# Nanobody mutations against an MD-2-related lipid-recognition protein

The target is an MD-2-related lipid-recognition domain-containing protein from Mortierellaceae.

Target sequence: MSFISGQIVPSPNAAGASHIGPNSRIEIHLNDVSLQDAPSTLLAEGIVITGPSSQLSFPIPFCLTYDHHRVEERFSYSISVRVTDLSPTKKDQLTWITTTRCSVLNCGNPKSDINVTVDPIVGDQ

Starting nanobody, numbered sequentially like the target: DVQLQASGGGSVQAGGSLRLSCVASQNISSFFSLGWYRQVPGSQRERVALIAPDYTLYAGSVEGRFTISRDNAKNSIYLQMNNLKPEDSAVYYCRASNDRDYWGQGTQVTVSS

In silico complex, binder last:
């Protein structure tokens, strides 16, 4: 098993955002993104949950374990993050997402101290 | 450098439909996310629809009425807009993003009551 690590940070356009709020499910995915048009293949996943009276201030650290034998040198890999609301009234609505590629592992890309930028999803607009 | 050409805007009465198109100068399969945004003068640009490998999402105000789609063979991104309302009037911009953002020039949509 190998590790990939870094932190989740708000995008520059989300200036002033300090935290991911209560009742949140934060999913961190390591994906094989080599195939155009096809869904990515999940290599590793981390899940962090904030309860009703807790929150996580940015930057939010993560560390994923993955099977390095599943990594092929010629393939492309990325980290993606999605955050969903767990409250009963907003069940499973996305609140933060990655909208840009965060390349990792191969082709000179990092495996540690990775900044994964997330964008907020503005309310019910 | 990537260029995006938006088209399909126009004037329509409320309840009508329009289909926006955006043609990319490069293979759209190379982008992480593709989307449509809109802007009314004096306001911030707002996300209307976004498609990425792990999600498709819509602004709440357009959900059920608008559909984003892509055609990789034509390097094109579409927004089908049904049951249009006057508040949908805006300049619509397509966006393609990998580790950088690329924006179309915009196409005007005007919905009259």

Every structure and effect described here comes from a computer model's assessment of the interface, not from measurement.

## Design 1

The binder's Phe31, which has no steady target contact, goes to Tyr, and Asp54, which grazes the target's His29, Ser80 and Arg82, goes to Asn. The predicted hold on the target is looser than for the starting nanobody, our reference. No reliable pose emerges. Losing a negative charge near Arg82 may hurt, but the two mutations cannot be separated.

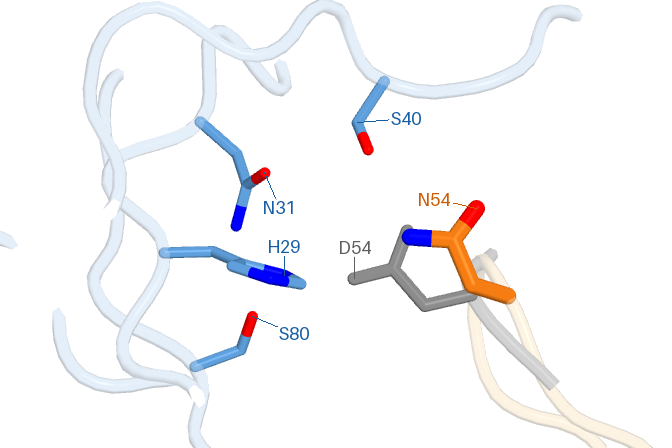
Asp54 to Asn near the target's His29, Ser40 and Ser80, with the old side chain gray, the new one orange and target residues blue. Throughout, dashed lines are the polar contacts of just the one model drawn; the discussion ignores those that don't recur across predictions.

## Design 2

The mutations are Leu50 to Met, Asn98 to Phe and Asp99 to Asn. Leu50 rests against the target's Thr99, Asn98 makes a backbone-to-backbone hydrogen bond with its Arg101, and Asp99 brushes that arginine. Introducing these lowers predicted affinity. The binder's placement becomes uncertain, perhaps partly because an acid near Arg101 is gone.

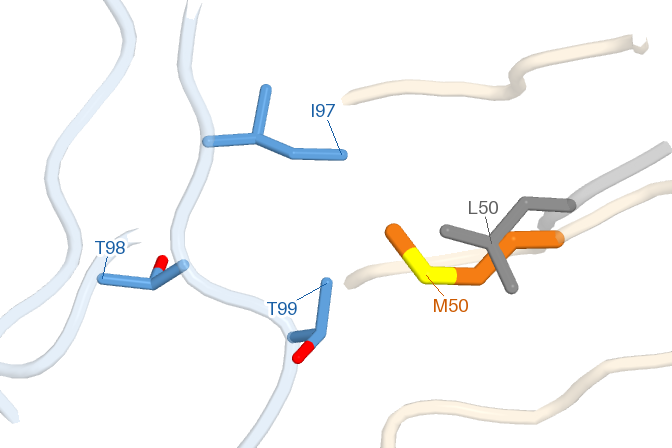
Leu50 to Met beside the target's Ile97, Thr98 and Thr99.

## Design 3

Next come Phe32 to Leu and Tyr55 to Leu. Phe32 lies along the target's Thr98 through Arg101, while Tyr55 touches its Ile97 and hydrogen-bonds to its Thr98 backbone. There is reason to expect weaker binding. The model finds no dependable pose, and removing both rings at once may leave this stretch poorly covered.

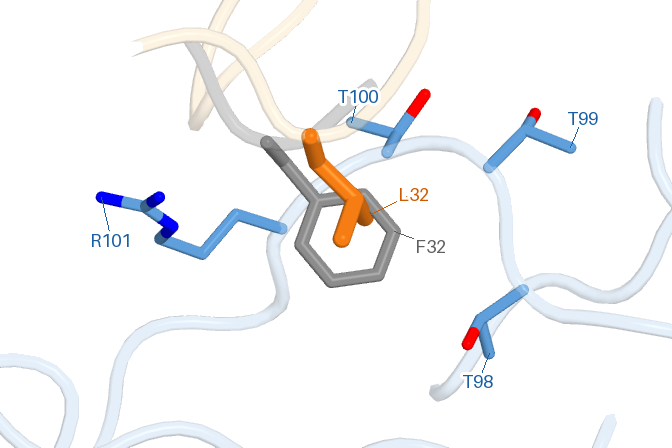
Phe32 to Leu with the target's Thr98 through Arg101.

## Design 4

This design combines Phe31 to Val, Phe32 to Met and Asn98 to His. Of these, Phe32 and Asn98 make the steady contacts, both reaching the target's Arg101. The prediction suggests poorer binding, with no settled pose. Flexible methionine may be a poor substitute for a flat ring, though any of the mutations could be responsible.

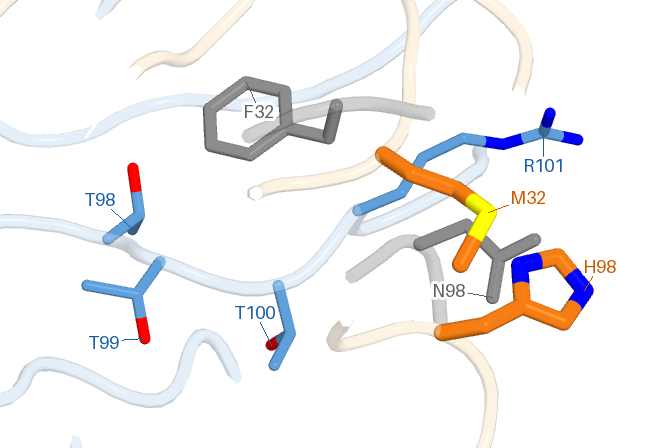
Phe32 to Met and Asn98 to His with the target's Thr98 through Arg101.

## Design 5

Here we have Phe32 to Tyr, Leu34 to Phe and Asn98 to Asp. Positions 32 and 98 flank the target's Arg101, while Leu34 has no steady target contact. Introducing the set is expected to lower binding, and no trustworthy pose results. Position 34 usually points into a nanobody's core, so a larger residue might disturb CDR1, but that is untested on its own.

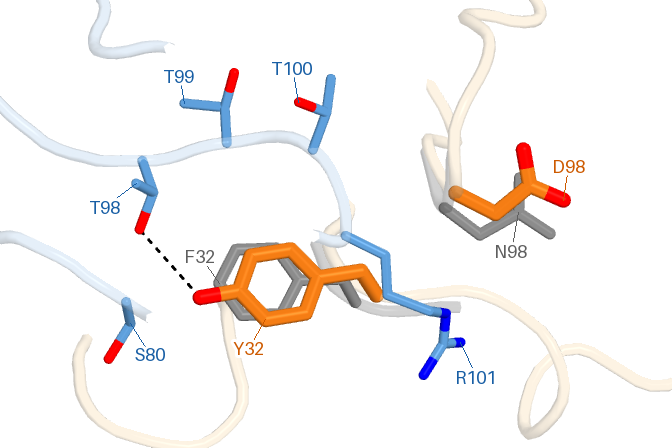
Phe32 to Tyr and Asn98 to Asp with the target's Ser80 and Thr98 through Arg101.

## Design 6

Asn27, with no steady target contact, goes to Asp, and Asp99, at the fringe of the target's Arg101, goes to Glu. Predicted affinity climbs, making this the new reference.

Glu99 lies against Arg101 and hydrogen-bonds to the target's Ser103, while Asp27 still has no steady partner. The extra methylene probably gives the acid the reach it needs, although the mutations are only tested together.

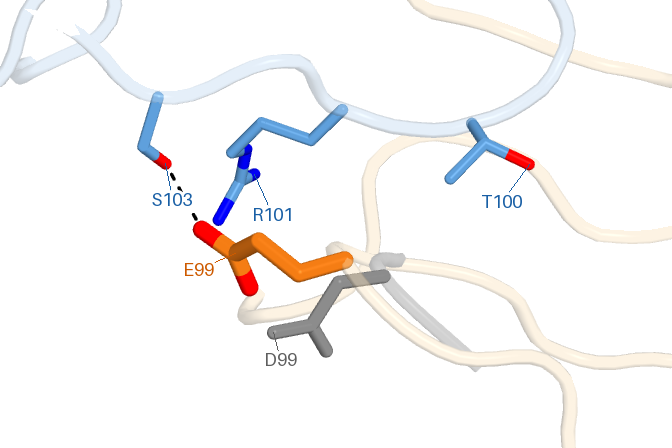
Asp99 to Glu with the target's Thr100, Arg101 and Ser103.

## Design 7

The single mutation is Phe32 to Trp, replacing a ring that now contacts the target's Thr99, Thr100 and Arg101. The modelled hold is much looser than the reference's. With no reliable pose to inspect, one can only infer that the double ring is too bulky or wrongly shaped.

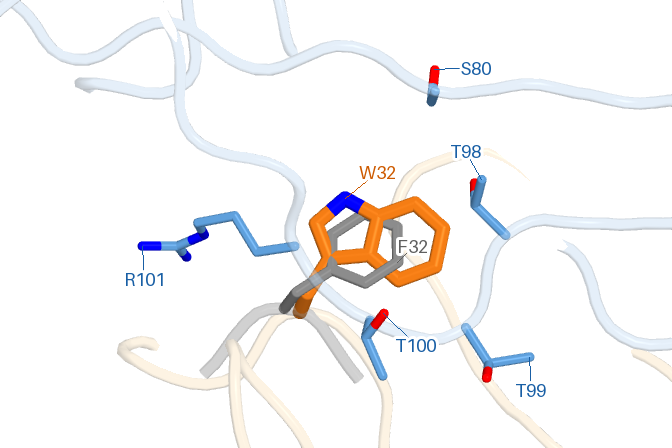
Phe32 to Trp with the target's Ser80 and Thr98 through Arg101.

## Design 8

Phe32 to Val replaces the same ring against the target's Thr99 through Arg101. Introducing it sharply lowers predicted affinity and leaves the pose unresolved. Valine is hydrophobic but short and branched, so it probably cannot span that surface. Taken with tryptophan, this suggests shape matters more here than hydrophobicity alone.

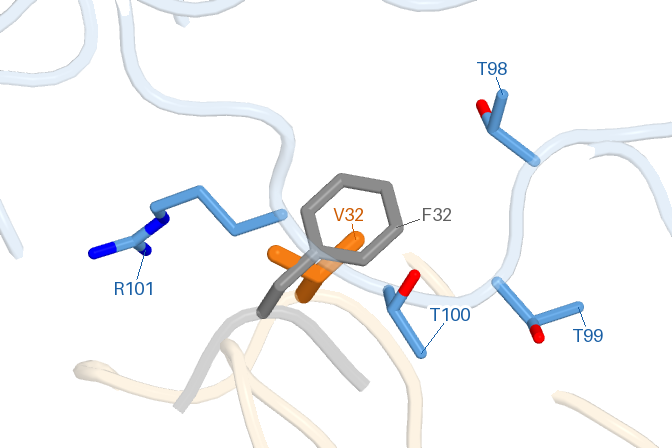
Phe32 to Val with the target's Thr98 through Arg101.

## Design 9

Glu99 to Ser changes the residue that contacts the target's Arg101 and Ser103. There is reason to expect much weaker binding, and the model cannot place the binder convincingly. Serine can hydrogen-bond, but it lacks glutamate's length and charge, either of which may be needed.

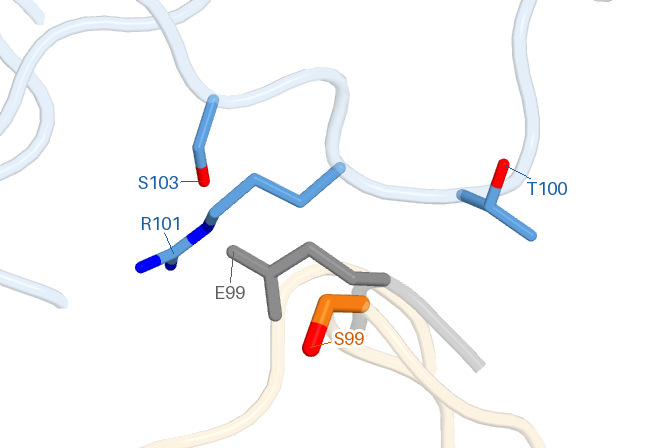
Glu99 to Ser with the target's Thr100, Arg101 and Ser103.

## Design 10

Glu99 to Pro again replaces the partner of the target's Arg101 and Ser103. The calculation suggests far poorer binding, without a credible pose. Proline offers no acid and restricts the CDR3 backbone. Since serine also fares badly, losing the glutamate may be explanation enough.

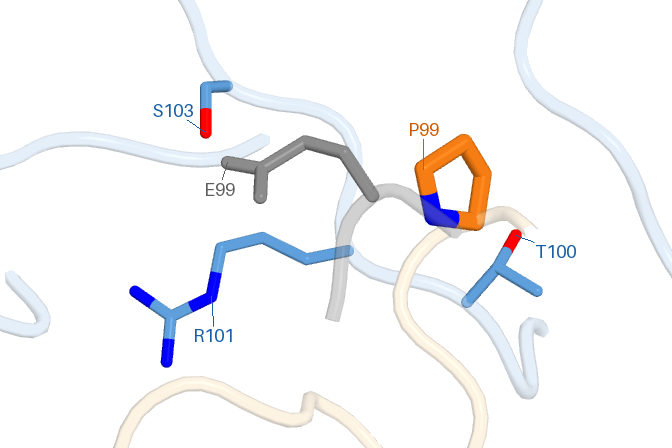
Glu99 to Pro with the target's Thr100, Arg101 and Ser103.

## Design 11

The mutations are Leu50 to Gln, Tyr55 to Ala and Asn98 to His. The old residues touch the target's Thr99, its Ile97 and Thr98, and its Arg101, respectively. Introducing them is predicted to lower binding greatly. No firm pose remains. Less nonpolar surface in CDR2 is a plausible cause, though His98 could contribute.

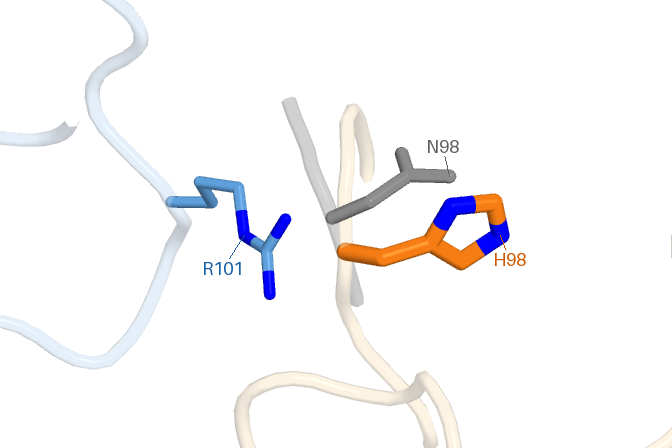
Asn98 to His beside the target's Arg101.

## Design 12

This one has Phe32 to Arg, Arg95 to His and Ser97 to Leu. Phe32 covers the target's Thr99 through Arg101, Arg95 hydrogen-bonds to its Thr99, and Ser97 skims its Thr99 and Thr100. Predicted affinity falls steeply, and the pose is uncertain. Arg32 would bring positive charge near the target's Arg101, and histidine may be too short for Arg95's bond.

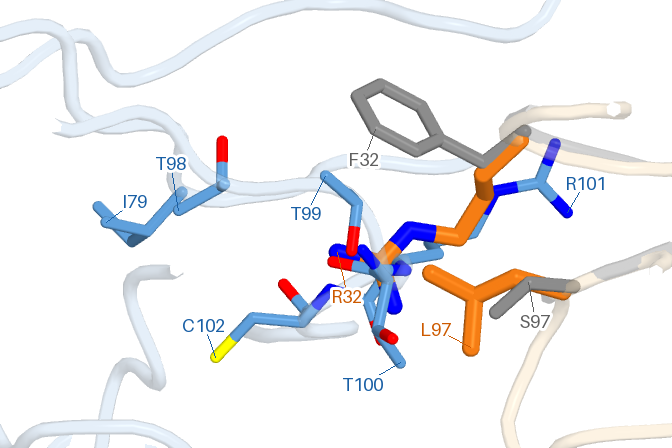
Phe32 to Arg and Ser97 to Leu, laid onto the reference pose, with the target's Ile79 and Thr98 through Cys102.

## Design 13

Phe32 to Ala and Arg95 to Pro both alter residues touching the target's Thr99. The computed hold is far looser, with no dependable pose. Losing both a ring and a hydrogen bond donor probably costs too much, and proline may also distort the strand leading into CDR3.

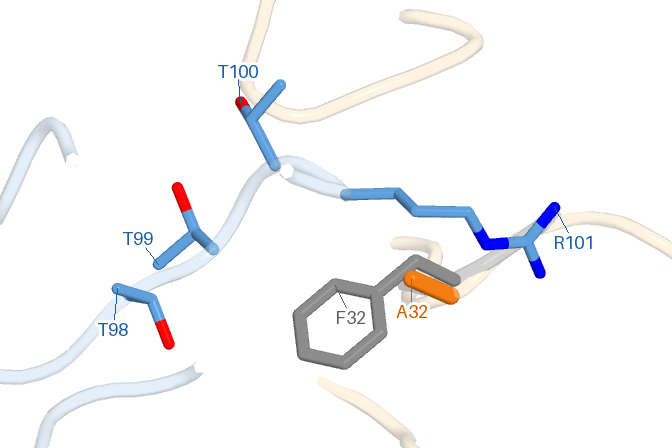
Phe32 to Ala, laid onto the reference pose, with the target's Thr98 through Arg101.

## Design 14

Pro53 to Glu changes a CDR2 residue with no steady target contact. Introducing it raises predicted affinity, and this becomes the reference.

Glu53 settles against the target's Pro39 and Ser40, hydrogen-bonding to both the side chain and backbone of Ser40. The binder's Asp54 gains a backbone hydrogen bond with the target's Arg82, and Phe32 picks up its Ser80. The gain probably reflects a new polar anchor, perhaps helped by a freer loop. It comes despite the binder's Asp27 now sitting near the target's like-charged Asp37.

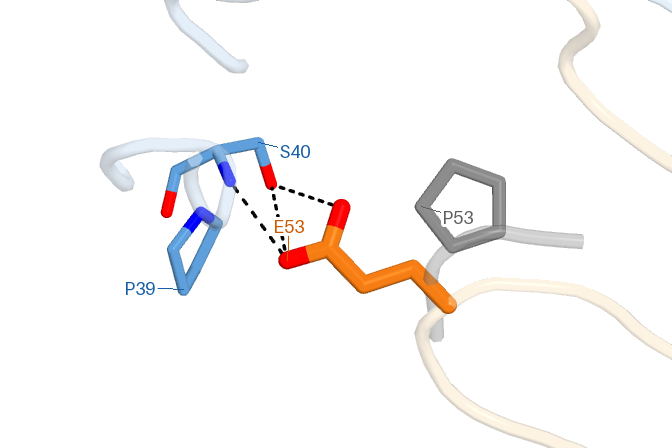
Pro53 to Glu with the target's Pro39 and Ser40.

## Design 15

The mutations are Ser30 to Asp, Phe32 to Tyr and Asn98 to Asp. Ser30 and Asn98 make backbone hydrogen bonds with the target's Arg101, while Phe32 contacts its Ser80 and Thr98 through Arg101. There is reason to expect stronger binding, so the reference now includes all three.

Tyr32 keeps the ring contacts along Thr98 through Arg101 and adds hydrogen bonds to Thr98's side chain and backbone. Both aspartates retain the backbone bonds, and Glu99 forms a salt bridge with Arg101. The hydroxyl and the more acidic surroundings for that arginine may both help. Tyr32 and Asp98 also appear in design 5, so its loss may stem from Phe34 or the different background.

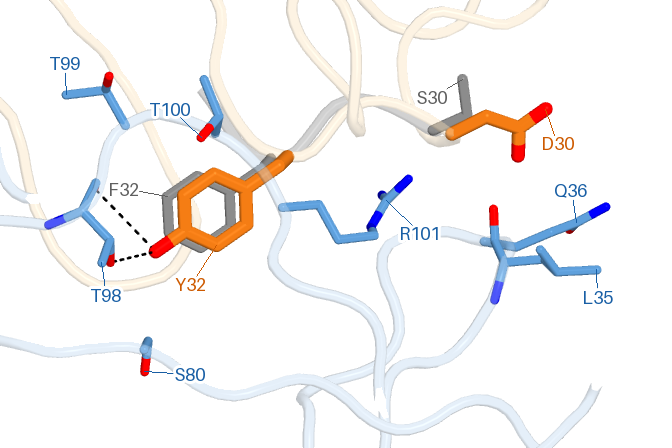
Phe32 to Tyr and Ser30 to Asp with the target's Gln36, Ser80 and Thr98 through Arg101.

## Design 16

This design makes Ala52 to Leu, Tyr55 to Leu and Asp101 to Ile. Ala52 has no steady contact, Tyr55 touches the target's Leu94 and Ile97 and bonds to its Thr98 backbone, and Asp101 grazes its Thr100. The prediction suggests better binding, and these mutations carry forward.

Leu52 takes over the target's Ile97, Leu55 leans on its Arg82, and Ile101 meets its Thr100. On the binder, Glu53 gains a salt bridge with Arg82, Ser97 presses against Thr100, and Glu99 sits closer against Ser103. The Tyr32 packing on Thr98, the Glu53 contact with Pro39 and the binder's Arg47 salt bridge to the target's Asp119 are lost.

Leu55 may work here, unlike in design 3, because Leu52 covers Ile97 and position 32 keeps its ring. No mutation can be credited alone.

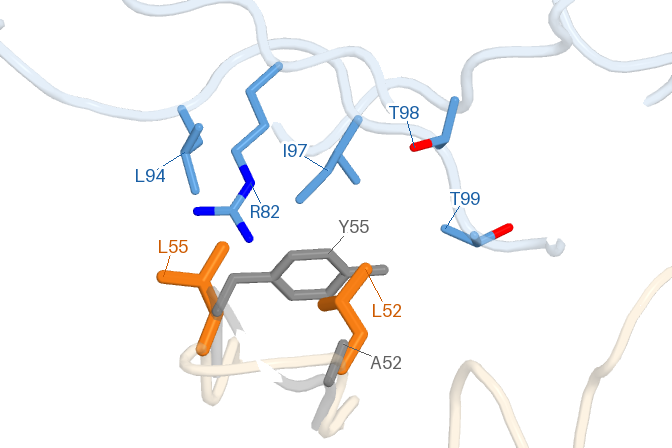
Tyr55 to Leu and Ala52 to Leu with the target's Arg82, Leu94 and Ile97.

## What the target wants

Design 16 is the best overall, with a confidently modelled interface and far better predicted binding than the start.

Final sequence: DVQLQASGGGSVQAGGSLRLSCVASQDISDFYSLGWYRQVPGSQRERVALILEDLTLYAGSVEGRFTISRDNAKNSIYLQMNNLKPEDSAVYYCRASDERIYWGQGTQVTVSS

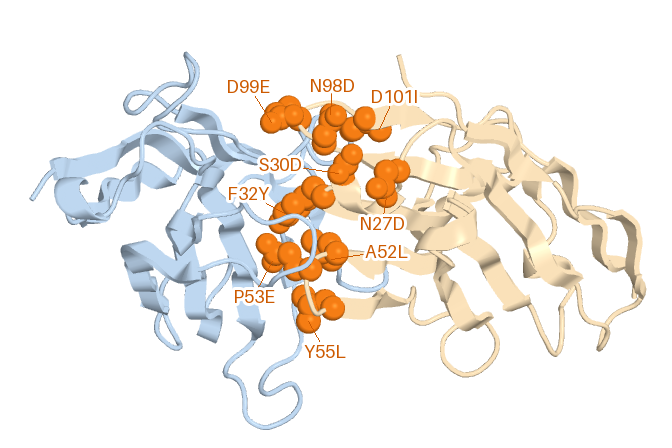
The final complex, with the target pale blue, the binder pale orange and side chains that differ from the start as orange spheres.

The predictions favor a binder built around the target's Ile97 through Ser103. At binder position 32 they prefer a single aromatic ring, Phe or, in the later background, Tyr with its bonds to Thr98. Ser33, Arg95 and Ser97 supply hydrogen bonds to the target's Thr99, while nonpolar Leu52, Leu50 and Ile101 cover its Ile97, Thr99 and Thr100, respectively.

Acids suit both target arginines. The binder's Glu99 reaches Arg101 and Ser103, backed by backbone bonds to Arg101 from Asp30 and Asp98. Its Glu53 and Asp54 form salt bridges with Arg82. At the edges, the binder's Ser29 and Asp30 hydrogen-bond to the target's Gln36, and Arg47 to its Pro120 backbone.

The clearest predicted things to avoid are Trp or Val at binder position 32 and Ser or Pro at 99. Other nonaromatic residues at 32, replacing Leu50 or Arg95, and neutralizing Asp54 also look unfavorable, but those are only tested in combinations.